Mutations in a nanobody designed against phosphopantetheine adenylyltransferase

Target, phosphopantetheine adenylyltransferase: MKRAVYAGSFDPITNGHIDVVERSLRFLDRIVIAVSRNPAKNPLFTVKERVSLIRSVFDGRDEIEVTTFDGLLVDFLDRIGIPLIIRGLRAVSDFEYEFQMALTNRKLRPSTDTLFLMPGQQYFYVSSSVVKEIAALGGSISCFVPAQVEQALKRKLHTVRGGYACRHRNDGTQRAGSARTGTAGNCGSRR

Starting nanobody: QVQLQESGGGSVQAGGSLRLSCVASGSDFRVLLMDWYRQAPGKQRELVAGIFADGVADYGDFVKGRFTISRDNAKNTVYLQMDSLKPEDTAVYYCAAIIRIRGEDPRLYWGHGTQVTVSS

In silico complex, binder last:
């Protein structure tokens, strides 16, 4: 059984994270999504809320387990007997940090290795921080997060979204968050 | 195909209690997330409470411990127990849910609302 851990803050989970999970399952039998309990800078969601969101996104998916950890990631990997880390790689600045962390983890536990996956091009700019910033300014985020994540953001930011989905498309077909009206709002996809 | 139906609204004197229910009905669906909102005349719609399938709940600031949200997953029902009601709680209360129908992406559904009136 091929297994890996996808660790992070997930505050909140985004379509970029989801794409990494789906891409990893092309090569893996199971993935453990591990939400870090380590202190985060200005978290919007509690750890419990983040876990609940991820579970709602992957509801009915037995190949995906959601859990938490604190302390060193490599110690968590050792406790559960999984030597492989999955990381998403979106930008050059992400690469430098992620490369350093991968080398550090392997030094701390030589049996551990890291597999980097690049999400689709449409998620190159998507991060939890960017999504939170757009939502706080009243912008539409339906292209970047699933419906339940969008709704949870509205709860936290005390914003009732006006029922519009992403209204622009580049190719005529795409996954889109629906507005209450059901109007064809499409989020562009090149892939 | 999937519908949300609120019930339990009505008139009550200040200090009283009401229990609202919201039932999701249809075939081959799962309720992922359920919210209660309210809207008073001339005011914007505001979050009262929300709950995930696993029972994790969140409340609007004005609730201050007076309301409790809960859900019965077997009945696809969410409850809002409203205690210590005040005249300013008078509003139409709306159920909203993120529901996944088998084979489809999750979508937001709204109920039609139920009136709550609190007299002094």
């Amino acid at each position: 059984m091929k297994r890996a851990v996808y660790a992070g803050s997930f505050d909140p989970i985004t379509n970029g994270h989801i794409d990494v999970v789906e891409r990893s399952l092309r090569f893996l039998d199971r993935i453990v999504i591990a939400v870090s309990r380590n202190p985060a800078k200005n978290p919007l969601f509690t750890v419990k809320e983040r876990v609940s969101l991820i579970r709602s996104v992957f509801d009915g998916r037995d190949e995906i387990e959601v859990t938490t950890f604190d302390g060193l990631l490599v110690d968590f990997l050792d406790r559960i007997g999984i030597p492989l880390i999955i990381r998403g790689l979106r930008a050059v600045s992400d690469f430098e940090y992620e490369f350093q962390m991968a080398l550090t983890n392997r030094k701390l536990r030589p049996s551990t290795d890291t597999l980097f996956l690049m999400p689709g091009q449409q998620y190159f700019y998507v991060s939890s921080s960017v999504v939170k910033e757009i939502a706080a300014l009243g912008g539409s985020i339906s292209c970047f997060v699933p419906a339940q994540v969008e709704q949870a953001l509205k709860r936290k930011l005390h914003t009732v979204r006006g029922g519009y989905a992403c209204r622009h498309r580049n190719d005529g077909t795409q996954r889109a968050g629906s507005a209450r009206t059901g109007t064809a709002g499409n989020c562009g996809s090149r892939r | 195909q999937v519908q949300l139906q609120e019930s339990g609204g009505g008139s009550v004197q200040a200090g009283g209690s009401l229990r609202l229910s919201c039932v999701a009905s249809g075939s081959d669906f799962r309720v992922l997330l359920m919210d209660w909102y309210r809207q008073a005349p001339g005011k914007q719609r505001e979050l009262v409470a929300g709950i995930f399938a696993d029972g994790v709940a969140d409340y609007g600031d004005f609730v201050k411990g007076r309301f409790t949200i809960s859900r019965d997953n077997a009945k696809n029902t969410v409850y809002l127990q409203m205690d210590s009601l005040k005249p300013e709680d008078t509003a139409v209360y709306y159920c909203a849910a993120i529901i996944r129908i088998r084979g489809e992406d999750p979508r937001l559904y709204w109920g039609h609302g139920t009136q709550v009136t609190v007299s002094s």

The site is a mostly helical surface spanning target E49 to D59 and A147 to K156. Binder CDR1 reaches target D59, Q151 and R155, CDR2 lies along target E49, S52 and L53, and CDR3 meets target D59, A147, Q148 and Q151. Numbering is sequential along each chain and follows no antibody scheme. All structures and binding effects, however plausible, are computed predictions rather than measurements. Each mutant is compared with the parent sequence, the best design up to that point.

The first mutant combines D35G, F52G and D105W and is predicted to bind far more weakly than the parent sequence. In the parent, binder D35 hydrogen bonds to target Q151 and forms a salt bridge with R155, while binder F52 rests against target S52 and L53. Binder D105 has no stable contact. The mutant has no reliable pose, plausibly because the glycines strip away both a charge pair and an aromatic surface, though the mutations cannot be judged separately.

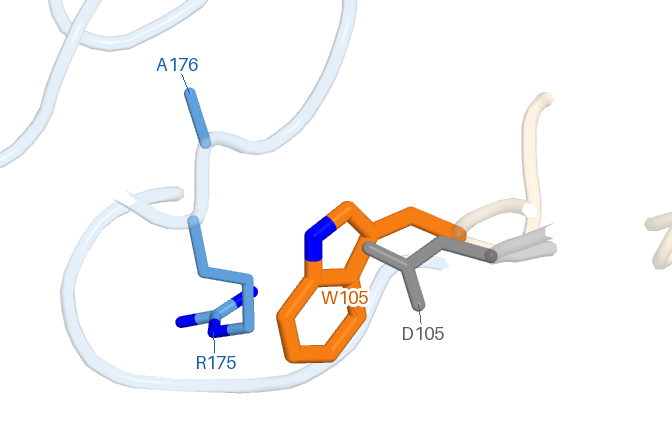
D105W near target R175 and A176, overlaid on the parent pose, with the old side chain gray, the new one orange and target residues blue. Throughout, dashed lines are the polar contacts of just the one model drawn; the text counts only contacts that most of the models share.

D58T with R100M is expected to weaken binding greatly. Binder D58 pairs with target K156 but sits near the like charge of target E49, and binder R100 forms a salt bridge with target D59. Neutral side chains can keep neither bridge, which may be why the mutant cannot be placed with confidence. The parent is retained.

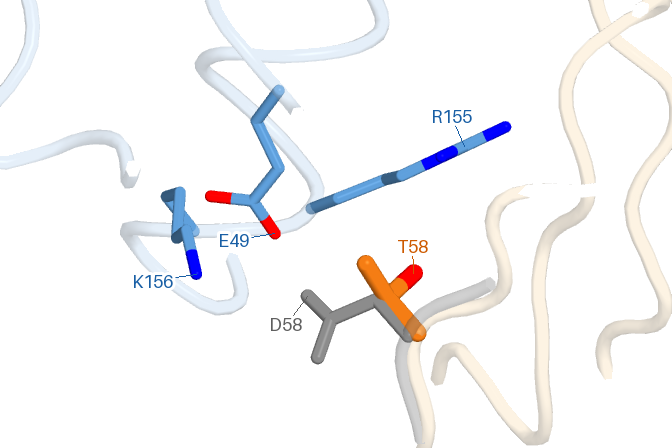
D58T overlaid on the parent pose, with target E49, R155 and K156.

For the L32S mutant, predicted binding is stronger than that of the parent sequence. In CDR1, the leucine lies against the charged target D59, a poor partner for a hydrocarbon, whereas the serine only grazes target S56 and Q148. New packing appears between binder L33 and target A152, binder P106 and target Q148, and binder L108 and target Q151, although binder R100 loses its bridge to target D59. The smaller residue may let its neighbours settle closer to the helix. L32S is carried forward.

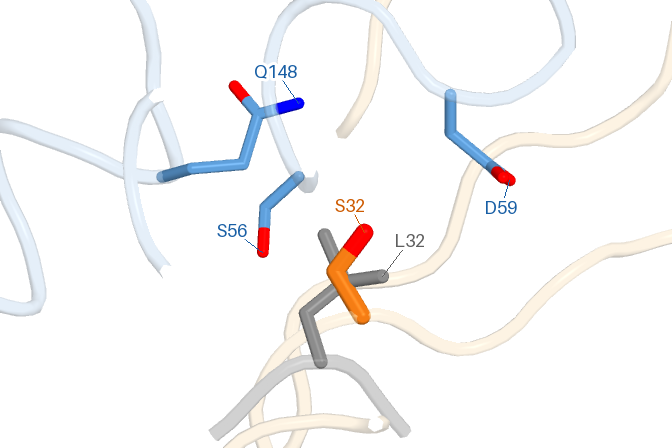
L32S with target S56, D59 and Q148.

The next mutant, carrying D58T, I98V and P106Y, binds more strongly than the parent sequence in the model, with a shifted pose. Binder T58 gives up the salt bridge to target K156 but replaces the repulsion from target E49 with a hydrogen bond. In CDR3, V98 keeps the isoleucine's packing against target A147, Q148 and Q151, and Y106 takes the proline's place against target Q148. Relief of the charge clash is a reasonable explanation, but no mutation is isolated. D58T is evidently tolerable here, which casts some suspicion on R100M in the earlier pair. All three mutations join the parent sequence.

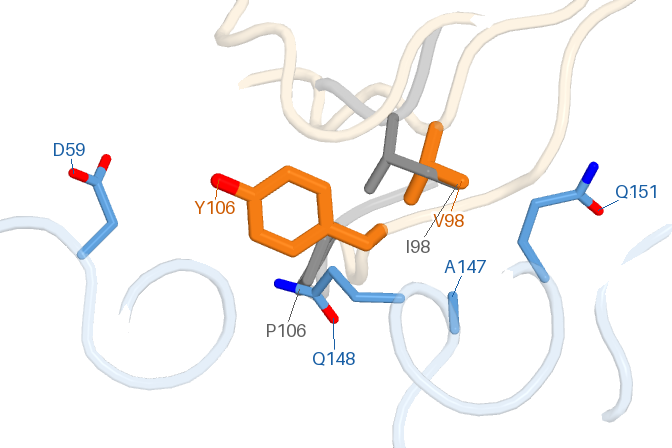
I98V and P106Y with target D59, A147, Q148 and Q151.

Together, R30K, S32N and R107M are predicted to weaken binding. Binder K30 preserves the arginine's salt bridge to target D59. Binder N32 hydrogen bonds to the side chain and backbone of target S56 and packs against S56 and Q148. Binder M107 loses the arginine's contact with target A179 and only brushes A147. The pose moves, and binder Y106 gains a hydrogen bond to target D59. These added bonds do not explain the decline, and the mutations are dropped.

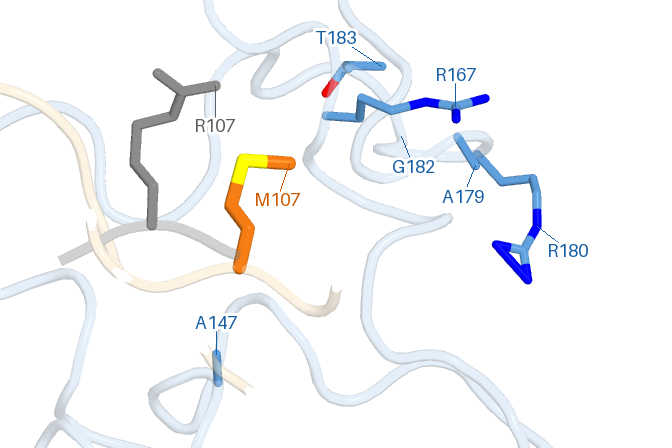
R107M with nearby target residues, including A147, A179 and R180.

With R30L, L33Q and M34Q, all in CDR1, computed binding falls far below that of the parent sequence, and no dependable pose emerges. Leucine cannot reproduce the salt bridge from binder R30 to target D59. Glutamine puts a polar amide where binder L33 nestles among target Q148, Q151, A152 and R155. Either loss could matter more than the change at binder M34, which makes only glancing contact with target R155.

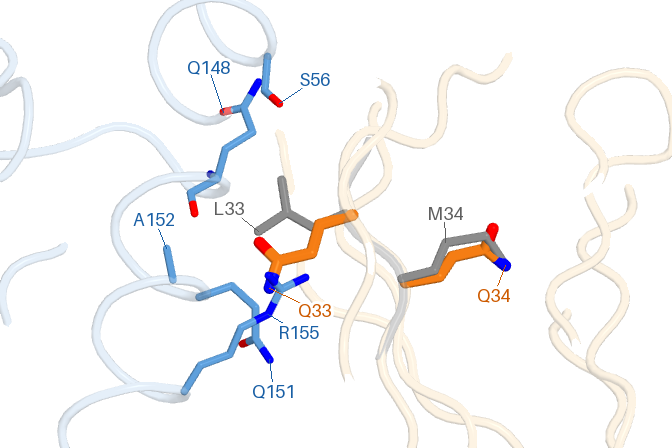
L33Q and M34Q overlaid on the parent pose, with target S56, Q148, Q151, A152 and R155.

A mutant bearing S32Y and F52T is predicted to bind much more weakly than the parent sequence. Tyrosine adds bulk where the serine skims target S56 and Q148, and threonine removes the ring that covers target E49, S52 and L53. With no trustworthy pose, crowding at binder position 32 and lost packing at position 52 both remain possible causes.

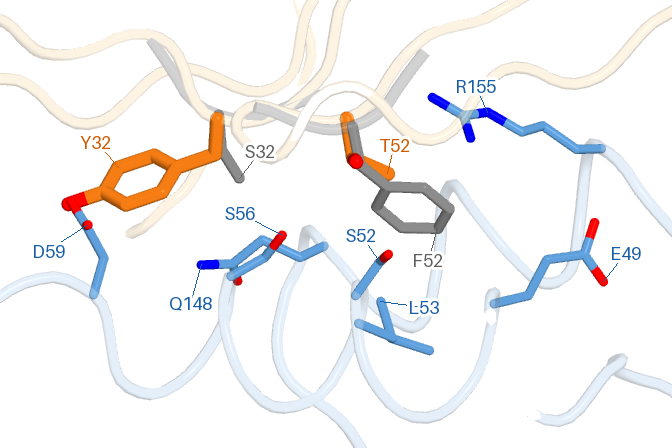
S32Y and F52T overlaid on the parent pose, with target residues including E49, S52, L53, S56 and Q148.

The combination of S32Q, R107L and L108I is expected to impair binding severely. It lengthens the side chain at binder position 32, removes the arginine that lies against target A179, and alters the branching of the leucine against target Q151. The resulting placement is too uncertain to show which change matters.

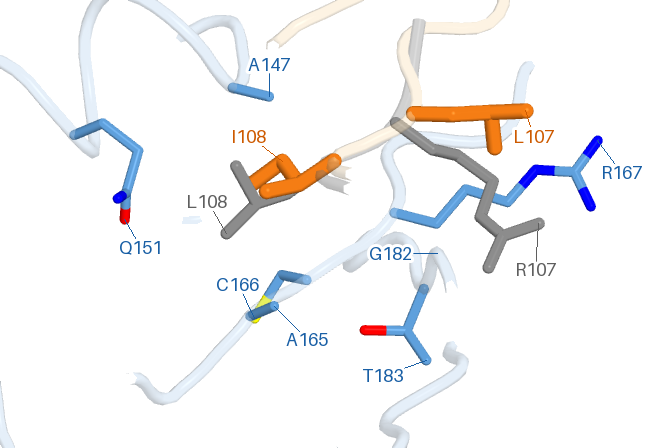
R107L and L108I with nearby target residues, including A147, Q151 and R167.

The E104Y mutant has predicted binding far weaker than that of the parent sequence. Neither side chain at this CDR3 position holds a lasting contact with the target. The pose nevertheless shifts, binder L33 leaves target A152, and binder I51 loses a backbone hydrogen bond to target R155. The effect seems indirect, perhaps acting through the loop's shape or charge.

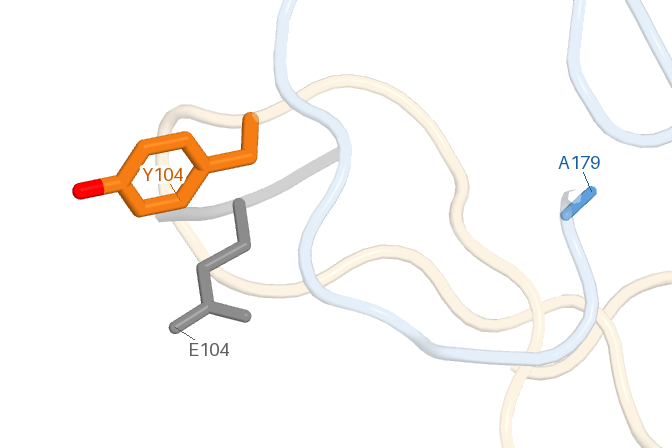
E104Y with target A179.

A mutant with L108E alone binds far more weakly than the parent sequence, according to the calculation. The glutamate forms a salt bridge with target K154, but the leucine's packing against target Q151 disappears and the pose changes. An exposed charge pair often gains little because both partners are already well hydrated, and this one apparently cannot offset the rearrangement.

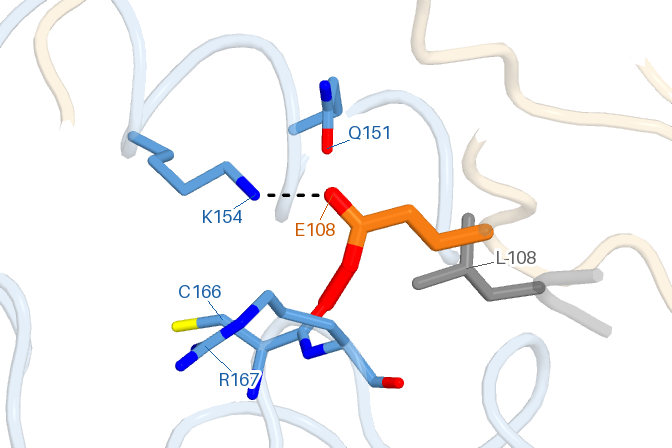
L108E with target Q151, K154, C166 and R167.

Introducing D35Y, V98H and R107S is predicted to reduce binding sharply, and it leaves the pose unresolved. Tyrosine removes the charge through which binder D35 pairs with target R155. Histidine places a larger, polar ring where binder V98 fits against target A147, Q148 and Q151, and serine shortens the side chain that reaches target A179. Two rings beside target Q151 may be too bulky, although that is an inference from the parent structure.

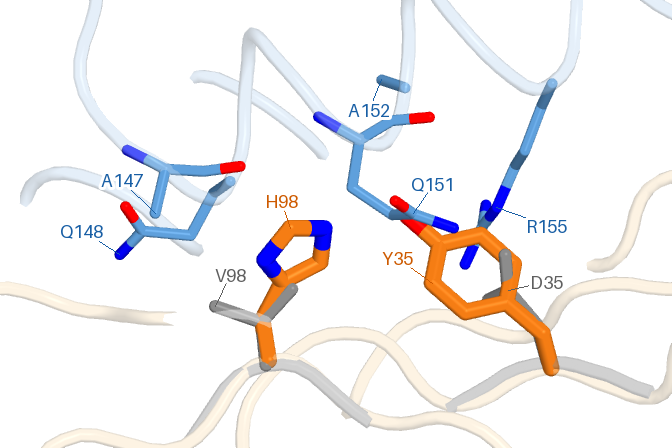
D35Y and V98H overlaid on the parent pose, with target A147, Q148, Q151, A152 and R155.

For the mutant combining D35S and L108F, modelled binding is much weaker than that of the parent sequence, again without a credible pose. Serine cannot form the salt bridge from binder position 35 to target R155, and phenylalanine enlarges the side chain against target Q151. Replacements of D35 by glycine, tyrosine and serine all accompany large predicted losses, which suggests that the acid matters, though none is tested alone.

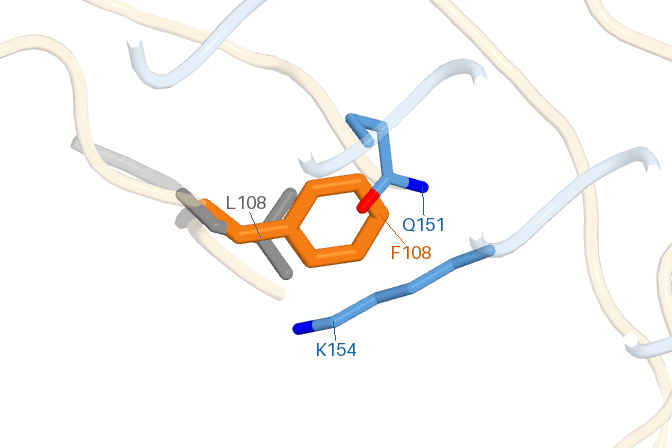
L108F overlaid on the parent pose, with target Q151 and K154.

The single mutant R107H is predicted to bind about as strongly as the parent sequence. The histidine gives up the arginine's packing on target A179 and lightly touches A147, while binder D54 loses its packing against target S52. Those contacts appear to contribute little, and the parent stays unchanged.

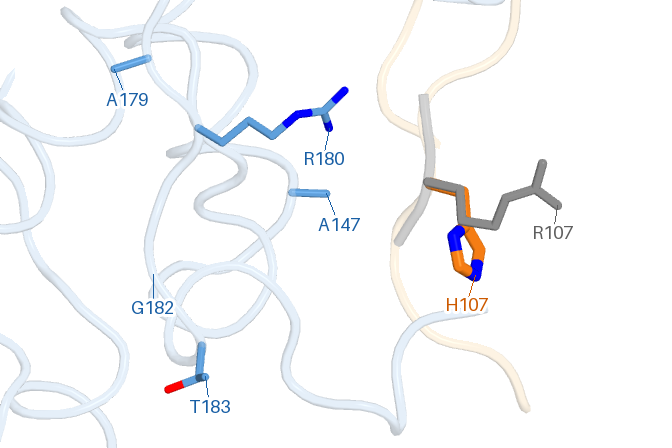
R107H with nearby target residues, including A147, A179 and R180.

L108Q is expected to weaken binding. Like the leucine, the glutamine packs against target Q151, and it adds hydrogen bonds to target Q151 and K154. The pose shifts, and binder D35 also comes to pack on target Q151. The contacts alone do not account for the loss, though a long polar side chain may cost more to immobilize and dehydrate than its bonds repay.

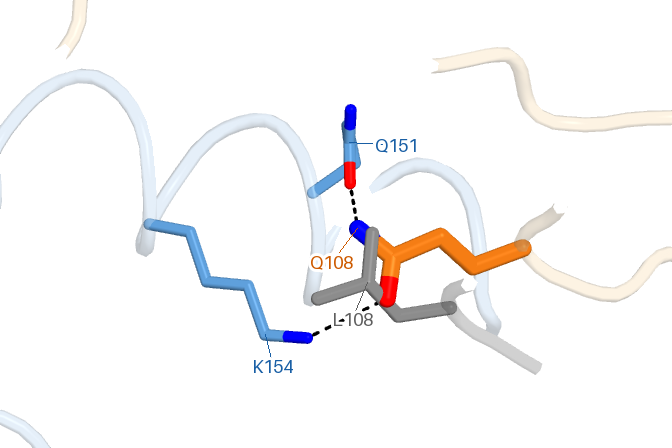
L108Q with target Q151 and K154.

When R107H is paired with L108S, predicted binding exceeds that of the parent sequence. In a shifted pose, binder S108 hydrogen bonds to target Q151 in place of the leucine's packing, and binder H107 lies against target R180 instead of A179. Binder D54 again loses its packing on target S52. Since R107H alone is about neutral, the gain probably comes from the serine or from the two acting together. Glutamine also bonds to target Q151, so the serine's short reach may be what distinguishes it. Both mutations are kept.

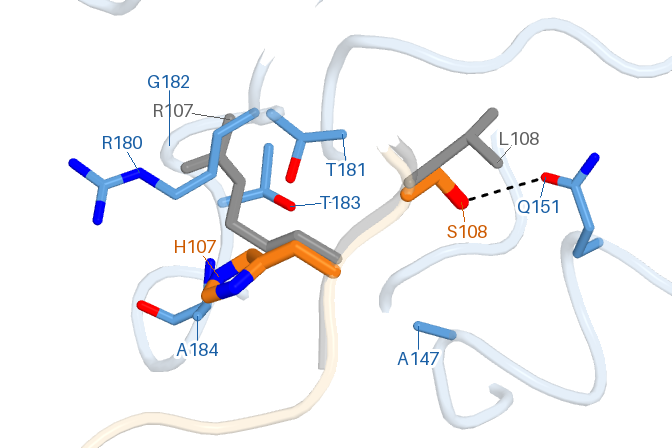
R107H and L108S with nearby target residues, including Q151, R180 and T181.

The mutant with L33I and T58Q is computed to bind far more weakly than the parent sequence. Binder L33 contacts target Q148, Q151, A152 and R155, but isoleucine, branching closer to the backbone, retains only Q148. Binder Q58 loses the threonine's hydrogen bond to target E49 and lies against R155. The pose moves, and binder F52 no longer packs on target E49. Either mutation could be responsible, and neither is kept.

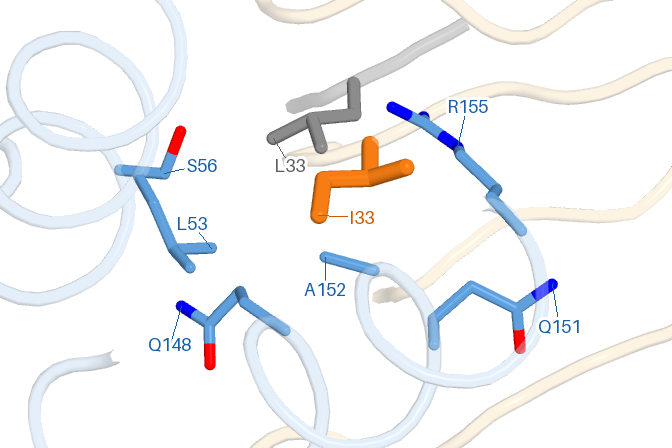
L33I with target L53, S56, Q148, Q151, A152 and R155.

The best design overall carries L32S, D58T, I98V, P106Y, R107H and L108S. It has a confidently modelled interface and is predicted to bind far more strongly than the starting nanobody.

Final nanobody: QVQLQESGGGSVQAGGSLRLSCVASGSDFRVSLMDWYRQAPGKQRELVAGIFADGVATYGDFVKGRFTISRDNAKNTVYLQMDSLKPEDTAVYYCAAVIRIRGEDYHSYWGHGTQVTVSS

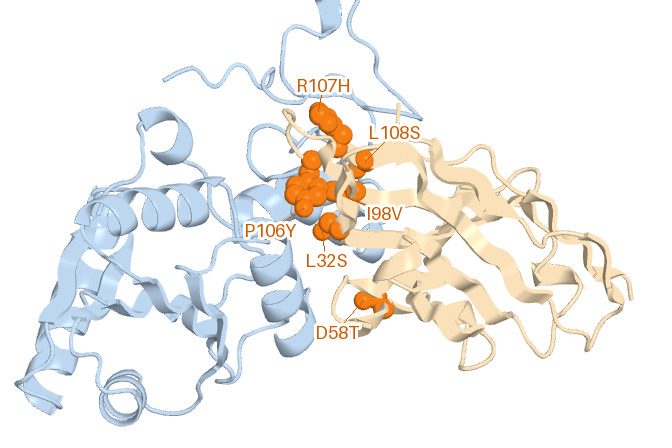
The final complex, with the target pale blue, the binder pale orange and side chains that differ from the start shown as orange spheres.

The predictions favor a binder centred on target Q151 and R155. An acid at binder position 35 engages both, supported by hydrogen bonds from binder Y37 to target Q151 and from the I51 backbone to target R155, with binder L47 also against R155. Leucine at binder position 33 and a compact aliphatic residue at 98 cover the adjoining helix surface. Across the site, the favored arrangement has a basic residue at binder position 30 for target D59, an aromatic ring at 52 over target L53, and a short neutral hydrogen bond donor at 58 for target E49. Much of this evidence comes from combined mutations, so individual contributions remain uncertain.

The predictions also favor serine at binder positions 32 and 108, the latter alongside H107, and accommodate tyrosine at 106 against target Q148. They argue against removing D35 or F52, reshaping L33, adding bulk at 32, placing long polar or acidic side chains at 108, and exchanging E104 for tyrosine. An added hydrogen bond or salt bridge is not sufficient reason to expect tighter binding to this target.